Biochemist: The target is a HEAT repeat domain-containing protein from the Pseudomonas syringae group: MSDPNGENFLLVIATDPNSSEARKIAAIKGLGELGSQEALDALLELGAQAGDDPATLAAIEAVGRASRSPEKA

The starting nanobody, numbered sequentially, is: QVQLQESGGGLVQAGGSLRLSCAASGSNFYIRSADWDRQAPGKQRELVATIASFGSTNYADSVKGRFTISRDNAKNTVYLQMNSLKPEDTAVYYCNALIALPYEGSRNYWGQGTQVTVSS

Predicted starting complex, target first:
């Protein structure tokens, strides 16, 4: 049994159509704080979706945080 | 449970093109990376192309410039565009994906393969 992976958890919740909007937004915020390259790529794809749902808008906002993290930490 | 299904194989004349698809179905997963492998009769399985979660790609020398791997994460699908096909490209093509699972880490999953036959 492998250990849980925090990045895996956030990626799965953020992208799973069965996740509630609130869970998607929480995971998206977490990906923004994590700031790994994989987190940034996922946020860019989520934010590029059509429409203005709260999760899409959260992903767009989180791109900014994810883009700063490795450079500023 | 996650399942991978290849499609798009078939018979094509040398110089032709095919596009293979590998669709991942199921719930509660994320594709981190994916590979296309191939196996010709009597030969060992060969890595053809890889795509990482960041979109970086890598190719076997024998297919560089002719094959392109890509992914559509909204559809959970990985593609292999094969141009300028040669008889030596004849093989069963398999997709393999490293799948992130929320409570179990990441695991590799394999498709069943799709036959590509290139006639001269």
């Amino acid at each position: 049994m492998s250990d849980p992976n925090g990045e895996n958890f956030l990626l799965v919740i953020a992208t799973d159509p069965n996740s509630s909007e609130a869970r998607k937004i929480a995971a998206i915020k977490g990906l923004g704080e994590l700031g790994s390259q994989e987190a940034l790529d996922a946020l860019l794809e989520l934010g590029a979706q059509a429409g203005d749902d709260p999760a899409t808008l959260a992903a767009i906002e989180a791109v900014g945080r994810a883009s700063r993290s490795p450079e500023k930490a | 449970q996650v399942q991978l299904q290849e499609s798009g194989g078939g018979l094509v004349q040398a110089g032709g093109s095919l596009r293979l698809s590998c669709a991942a179905s199921g719930s509660n997963f994320y594709i981190r990376s994916a590979d296309w492998d191939r196996q010709a009769p009597g030969k060992q399985r060969e890595l053809v192309a890889t795509i990482a979660s960041f979109g970086s790609t890598n190719y076997a020398d024998s297919v560089k410039g002719r094959f392109t791997i890509s992914r559509d994460n909204a559809k959970n699908t990985v593609y292999l565009q094969m141009n300028s096909l040669k008889p030596e490209d004849t093989a069963v093509y398999y997709c393999n994906a490293l799948i992130a699972l929320p409570y179990e880490g990441s695991r590799n999953y394999w498709g069943q393969g799709t036959q590509v036959t290139v006639s001269s």

Structural biologist: Every structure here, and every gain, loss or tie, is computed rather than measured.

Biochemist: The first step is Ser56Arg + Pro102Ile + Glu104Ser. In CDR2, Ser56 has no steady contact; in CDR3, Pro102 rests on target Phe9 and Val12, and Glu104 grazes target Ser2. Does predicted binding go down?

Structural biologist: No, it rises sharply, making this the current lead. Arg56 forms a salt bridge with target Asp41, Ile102 keeps the hydrophobic contacts, and Ser104 makes a backbone hydrogen bond to target Asn8. Adding positive charge and removing negative plausibly suits this acidic target.

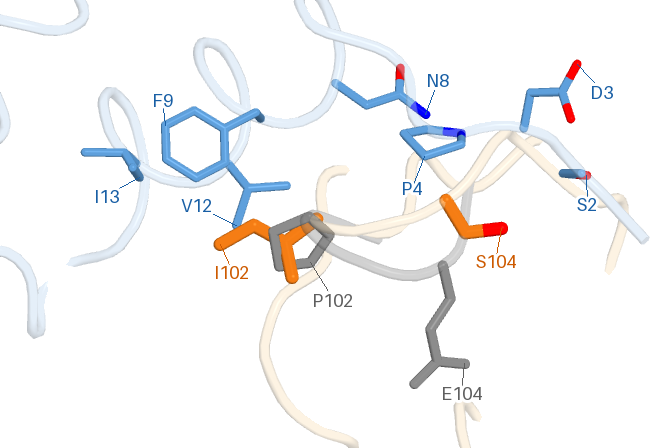
Pro102Ile and Glu104Ser near target Asn8, Phe9 and Val12, with old side chains gray, new ones orange and target residues blue. These views use one predicted model apiece and draw its polar contacts as dashes; only those that persist from model to model count as bonds in the text.

Biochemist: In CDR1, Asn28 skims target Val12 and Asp16, and Tyr30 covers Leu11, Val12 and Thr15. CDR2's Phe54 meets target Asp41 and Leu44. Would Asn28Tyr + Tyr30Leu + Phe54Tyr make binding worse or better?

Structural biologist: Worse, by prediction. Tyr28 remains peripheral, Tyr54 trades target Leu44 for Glu45, and Leu30 keeps only Thr15. Reduced hydrophobic coverage may be responsible.

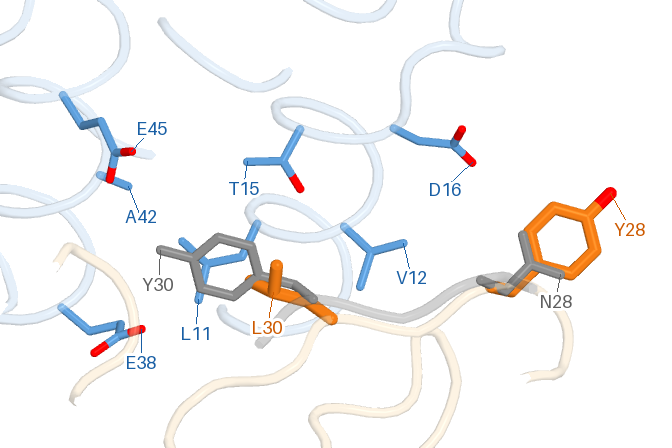
Tyr30Leu and Asn28Tyr near target Leu11, Val12, Thr15 and Asp16.

Biochemist: Where does Tyr30Lys + Ala100Asn stand against the current lead? Tyr30 covers that same patch, and CDR3's Ala100 sits against target Asn8.

Structural biologist: Far behind in predicted binding. No reliable pose emerges, so the new contacts are unknown. Lysine may suit the greasy patch poorly, or asparagine may crowd the target.

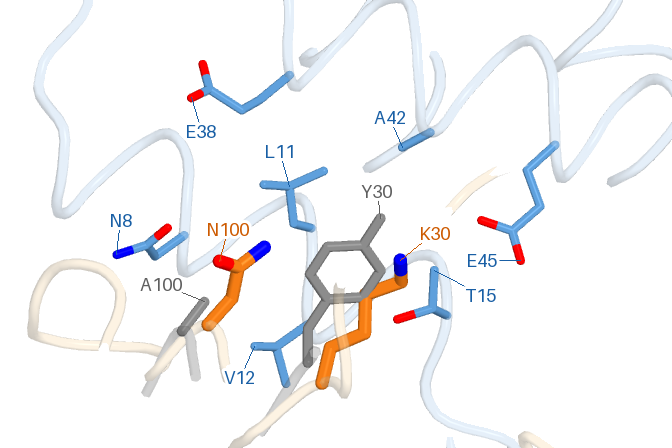
Tyr30Lys and Ala100Asn with target Asn8, Leu11, Val12 and Thr15.

Biochemist: CDR1's Arg32 forms salt bridges with target Glu7 and Glu38 and hydrogen-bonds to Asn8. CDR2's Ser53 hydrogen-bonds to target Glu38 and touches Asp41. After Arg32Lys + Ser53Gly, does predicted binding fall?

Structural biologist: No, it improves, and this becomes the current lead. Lys32 simply lies against target Glu38, while Gly53 hardly reaches Asp41 and Glu45. Polar bonds are lost, so the contacts don't explain the gain.

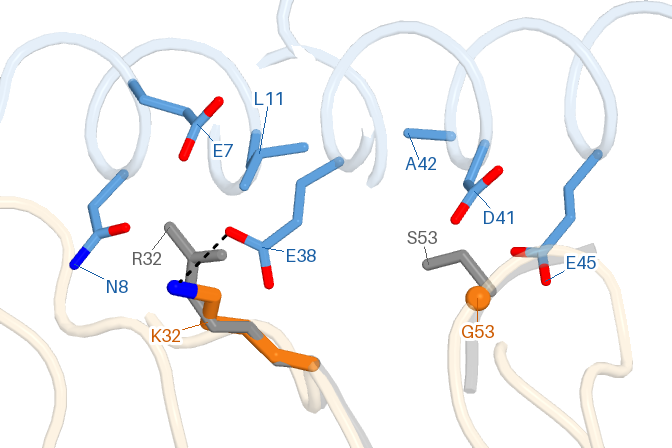
Arg32Lys and Ser53Gly near target Glu7, Asn8, Glu38 and Asp41.

Biochemist: Would Arg56Ser + Ile102Leu + Tyr103Pro hurt or help? Arg56 pairs with target Asp41, Ile102 contacts Phe9 and Val12, and Tyr103 leans on Phe9.

Structural biologist: It hurts predicted binding badly, leaving no dependable pose. Losing both a charge pair and an aromatic contact could account for that.

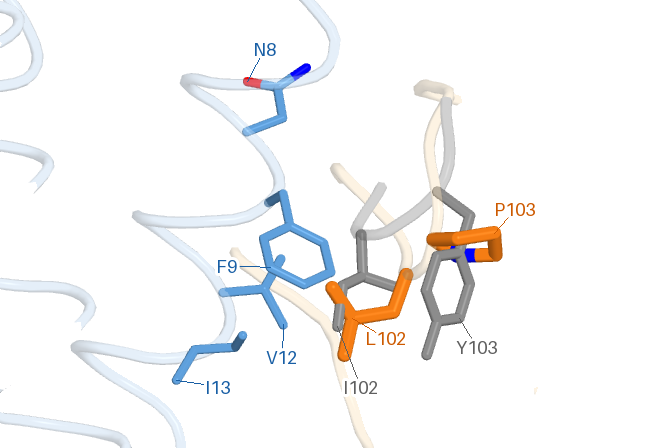
Ile102Leu and Tyr103Pro beside target Phe9 and Val12.

Biochemist: CDR2's Ala52 brushes target Glu45, Arg56 bridges to Asp41, and Ala100 meets Asn8. How does Ala52Gly + Arg56Phe + Ala100Ile compare with the current lead?

Structural biologist: It is predicted to fall far behind, with no trustworthy placement. Phenylalanine cannot form the salt bridge and isoleucine adds bulk, but their effects are entangled here.

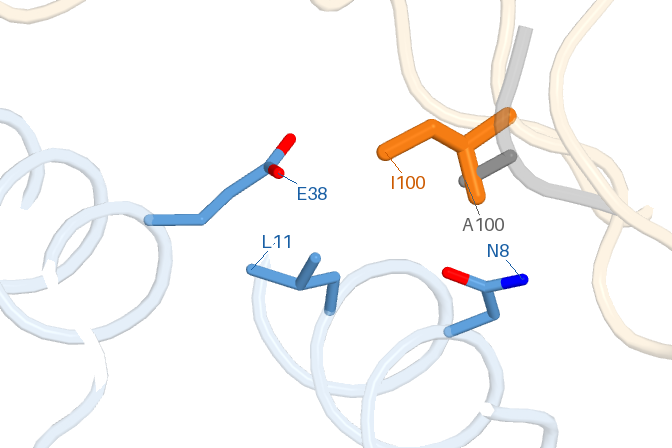
Ala100Ile with target Asn8, Leu11 and Glu38.

Biochemist: Does Phe29Asn + Gly53Ile + Leu101His lower predicted binding? All three original residues make only glancing contact: Phe29 with target Val12, Gly53 with Asp41 and Glu45, Leu101 with Asn8 and Val12.

Structural biologist: Yes, greatly, and the pose shifts. Asn29 has no stable contact, His101 makes a backbone hydrogen bond to target Asn8, and Ile53 lands on Leu11, Thr15 and Ala42. The binder's Phe54 leaves target Asp41 and Leu44. Perhaps the original arrangement cannot accommodate isoleucine.

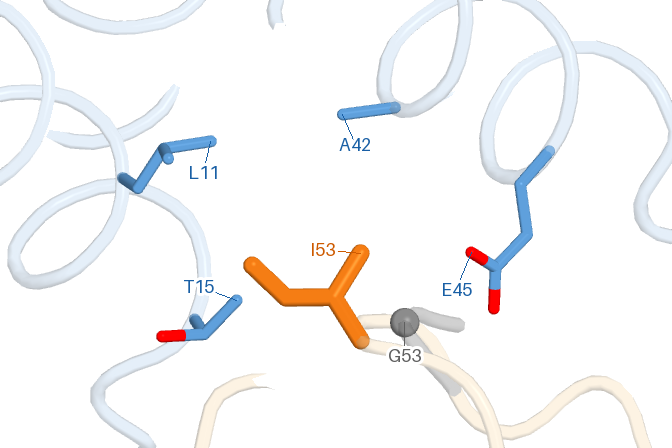
Gly53Ile near target Leu11, Thr15, Ala42 and Glu45, with the old binder laid onto the new pose.

Biochemist: Ala100 sits against target Asn8. Would Ala100Ile alone be worse or better?

Structural biologist: Far worse in the prediction, with no credible pose. The site probably has room only for a small side chain, which also fits the asparagine variant. This mutation could by itself explain the Ala52Gly + Arg56Phe + Ala100Ile result.

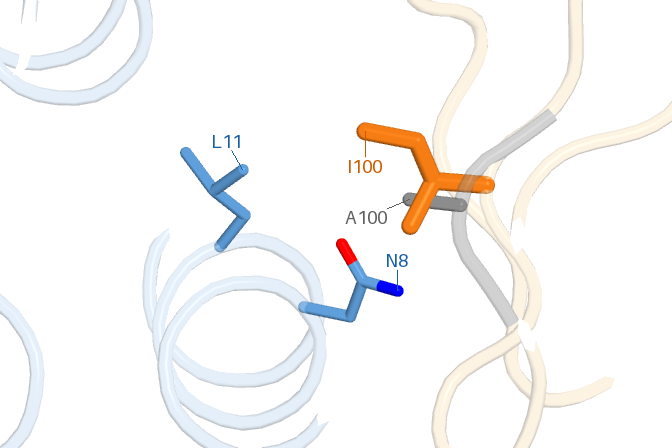
Ala100Ile beside target Asn8 and Leu11.

Biochemist: Where does Phe29Leu + Tyr30Leu + Lys32Arg stand? Phe29 grazes target Val12, Tyr30 spans Leu11, Val12 and Thr15, and Lys32 touches Glu38.

Structural biologist: Its computed binding is far behind the current lead's. Leu29 stays marginal, Arg32 contacts target Leu11 and Glu38, and Leu30 loses Val12. Both Leu30 designs cover less of this patch, suggesting the ring matters, though neither isolates it.

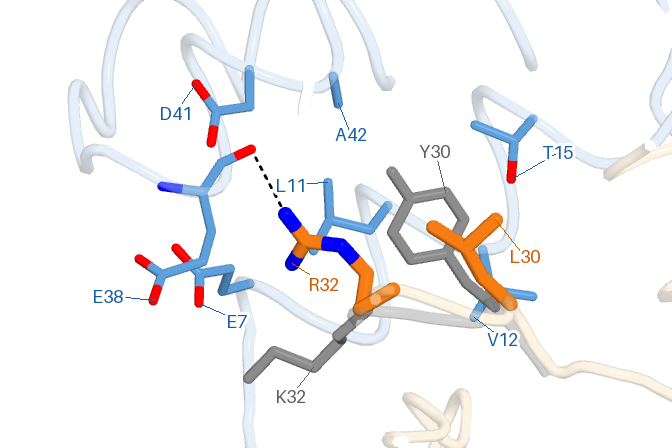
Tyr30Leu and Lys32Arg near target Leu11, Val12, Thr15 and Glu38.

Biochemist: Lys32 touches target Glu38, Gly53 skims Asp41 and Glu45, and CDR3's Gly105 shares a backbone hydrogen bond with target Asp3. After Lys32Arg + Gly53Ser + Gly105Pro, does predicted binding drop?

Structural biologist: Yes, it does. Arg32 regains its salt bridges and Ser53 touches target Asp41, while Pro105, lacking a backbone NH, only brushes Asn5 and Asn8. The first two mutations undo an earlier gain, so proline needn't be the cause.

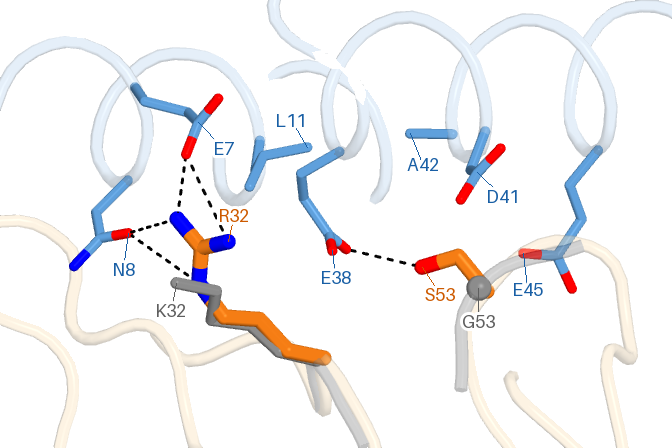
Lys32Arg and Gly53Ser near target Glu7, Asn8, Glu38 and Asp41.

Biochemist: Ile102 rests on target Phe9 and Val12. Would reverting it alone, Ile102Pro, weaken or strengthen binding?

Structural biologist: Weaken it, according to the model. Proline touches the same residues, so the contacts don't show why. Isoleucine may fill that hydrophobic surface better, and likely contributed to the first step's gain.

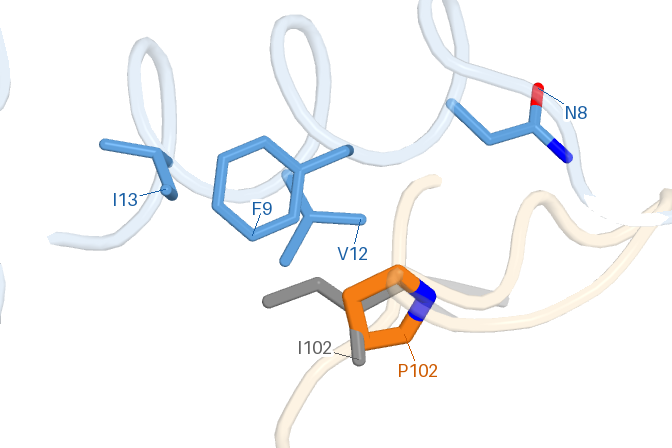
Ile102Pro against target Phe9, Val12 and Ile13.

Biochemist: And where does Gly105Gln stand, given Gly105's backbone bond to target Asp3?

Structural biologist: About level in predicted binding, so the current lead stays. Gln105 makes a backbone hydrogen bond to target Asn5 instead, suggesting the Asp3 bond is replaceable.

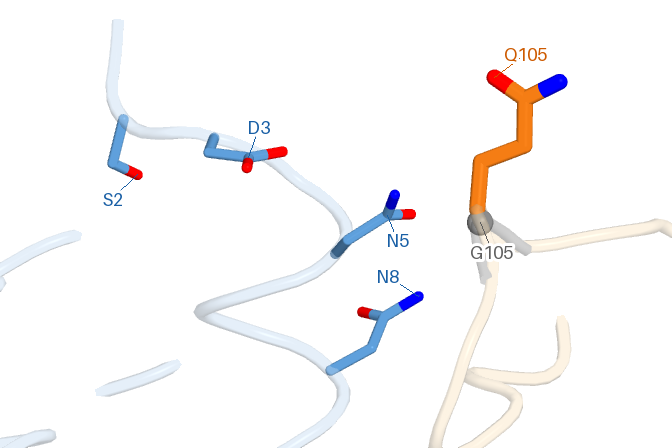
Gly105Gln near target Asp3, Asn5 and Asn8.

Biochemist: Gly53 lies lightly by target Asp41 and Glu45, and Arg56 pairs with Asp41. Does Gly53Lys + Arg56Asn reduce predicted binding?

Structural biologist: Yes, by a lot. Lys53 bridges to target Glu38 and touches Asp41, but Asn56 finds no steady partner. Net charge is unchanged, so where the charge sits may matter, or lysine may crowd the loop.

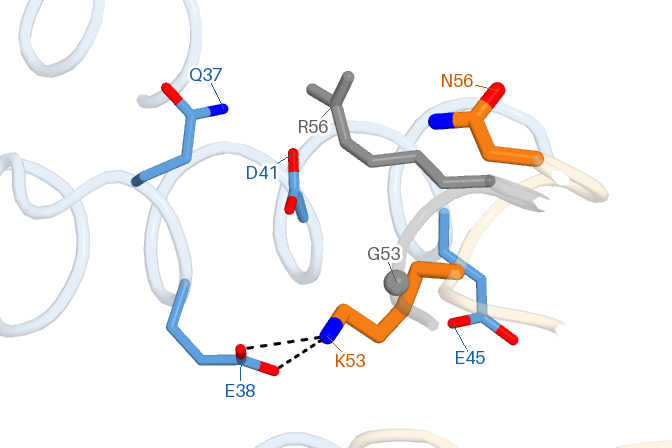
Gly53Lys and Arg56Asn with target Glu38, Asp41 and Glu45.

Biochemist: Would Phe29Trp + Arg56Met + Tyr103Val be worse or better? Phe29 grazes target Val12, Arg56 bridges to Asp41, and Tyr103 leans on Phe9.

Structural biologist: Much worse, computationally, and the pose is uncertain. Methionine offers length without charge, and valine lacks tyrosine's ring; either could matter, as could the bulkier tryptophan.

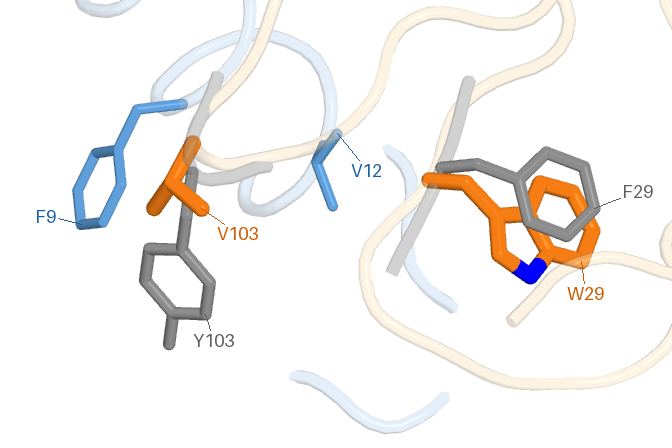
Tyr103Val and Phe29Trp near target Phe9 and Val12.

Biochemist: Ala52 only brushes target Glu45. How does Ala52Val compare with the current lead?

Structural biologist: It trails in predicted binding. Val52 scarcely reaches target Asp41, while the binder's Phe54 loses its contact with target Leu44 and its backbone bond to Glu45. The branched side chain may nudge CDR2 without adding a useful contact.

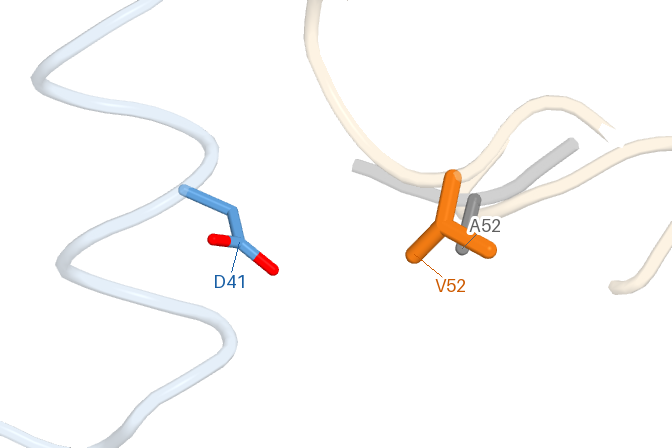
Ala52Val beside target Asp41.

Biochemist: Gly53 skims target Asp41 and Glu45; Phe54 lies against both and Leu44, with a backbone bond to Glu45. After Gly53Pro + Phe54Tyr, does predicted binding decline?

Structural biologist: Yes. Pro53 contacts target Asp41, and Tyr54 retains only Leu44. Proline may constrain the turn, although the other Tyr54 design also lost ground.

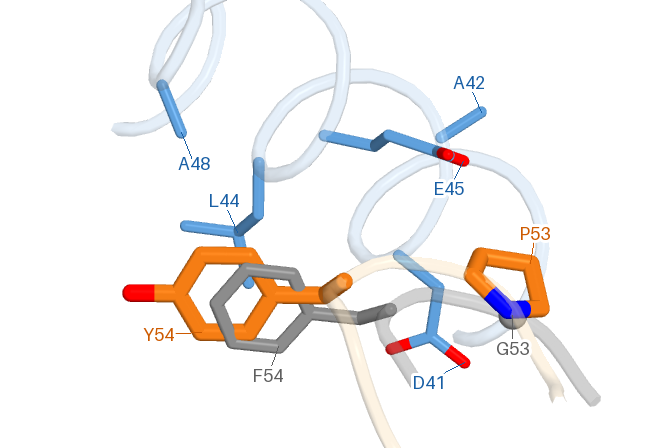
Phe54Tyr and Gly53Pro near target Asp41, Leu44 and Glu45.

Biochemist: Arg56 pairs with target Asp41, Ile102 contacts Phe9 and Val12, and CDR3's Asn108 has no consistent partner. Would Arg56Thr + Ile102Leu + Asn108Tyr hurt or help?

Structural biologist: It is expected to hurt badly, and no convincing pose appears. Losing the salt bridge is again a suspect, though leucine may also fit differently from isoleucine.

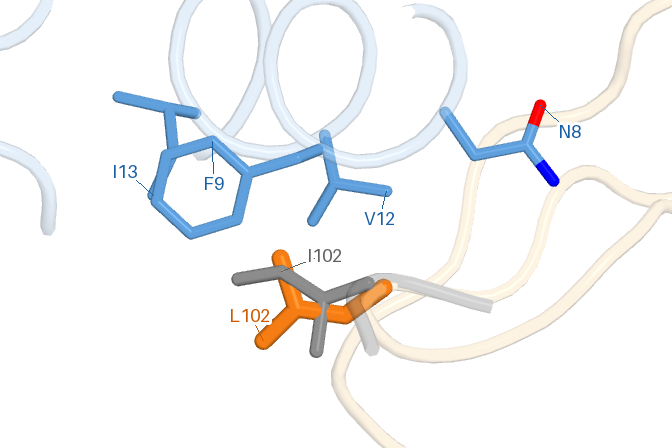
Ile102Leu with target Phe9, Val12 and Ile13.

Biochemist: CDR2's Gly55 just grazes target Glu45. Where does Gly55Arg stand?

Structural biologist: Ahead in predicted binding, so it becomes the current lead. Arg55 forms a salt bridge with target Glu45. Lys32 now pairs with target Glu7, Arg56 reaches Gln37, and Ile102 adds Ile13. These gains apparently outweigh Phe54 losing its Asp41 and Leu44 contacts and its backbone bond to Glu45.

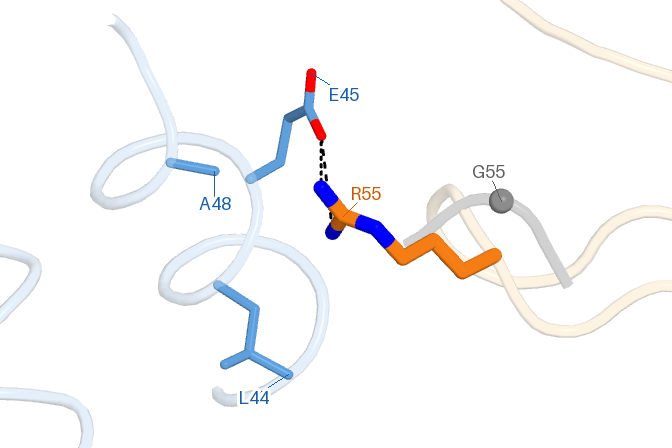
Gly55Arg near target Leu44, Glu45 and Ala48.

Biochemist: Which design is best overall?

Structural biologist: That one, carrying Arg32Lys + Ser53Gly + Gly55Arg + Ser56Arg + Pro102Ile + Glu104Ser. It is predicted to bind far better than the start, with moderate confidence in the interface. Its sequence is: QVQLQESGGGLVQAGGSLRLSCAASGSNFYIKSADWDRQAPGKQRELVATIAGFRRTNYADSVKGRFTISRDNAKNTVYLQMNSLKPEDTAVYYCNALIALIYSGSRNYWGQGTQVTVSS

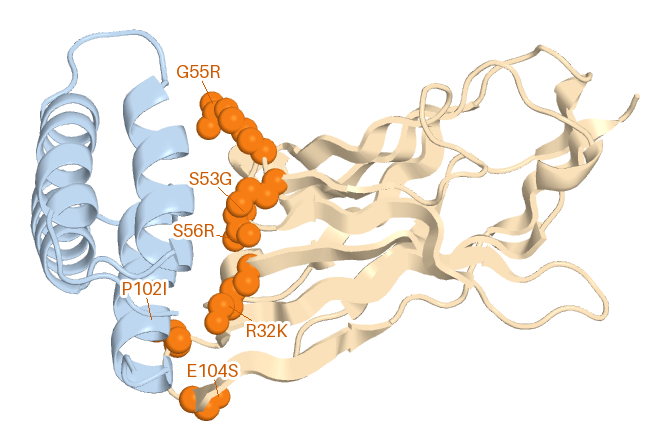
The whole final complex, with the target pale blue, the binder pale orange and side chains that differ from the start as orange spheres.

Biochemist: So what does this target want from a binder?

Structural biologist: The predictions favor positive charges facing its acidic residues: Arg55 at target Glu45, Arg56 at Asp41, and Lys32 at Glu7 and Glu38. Every design that gave up Arg56 fared far worse, though always with other mutations present.

They also favor hydrophobic cover, with Tyr30 over target Leu11, Val12 and Thr15, Ile102 over Phe9, Val12 and Ile13, and Tyr103 against Phe9. Target Asn8 takes hydrogen bonds from the binder's Ser104, Gly105 and Ser106, although glutamine was tolerated at 105.

They disfavor bulk at binder position 100, valine at 52 and proline at 102. Less certainly, they argue against replacing Gly53, Phe54 or the tyrosines at 30 and 103.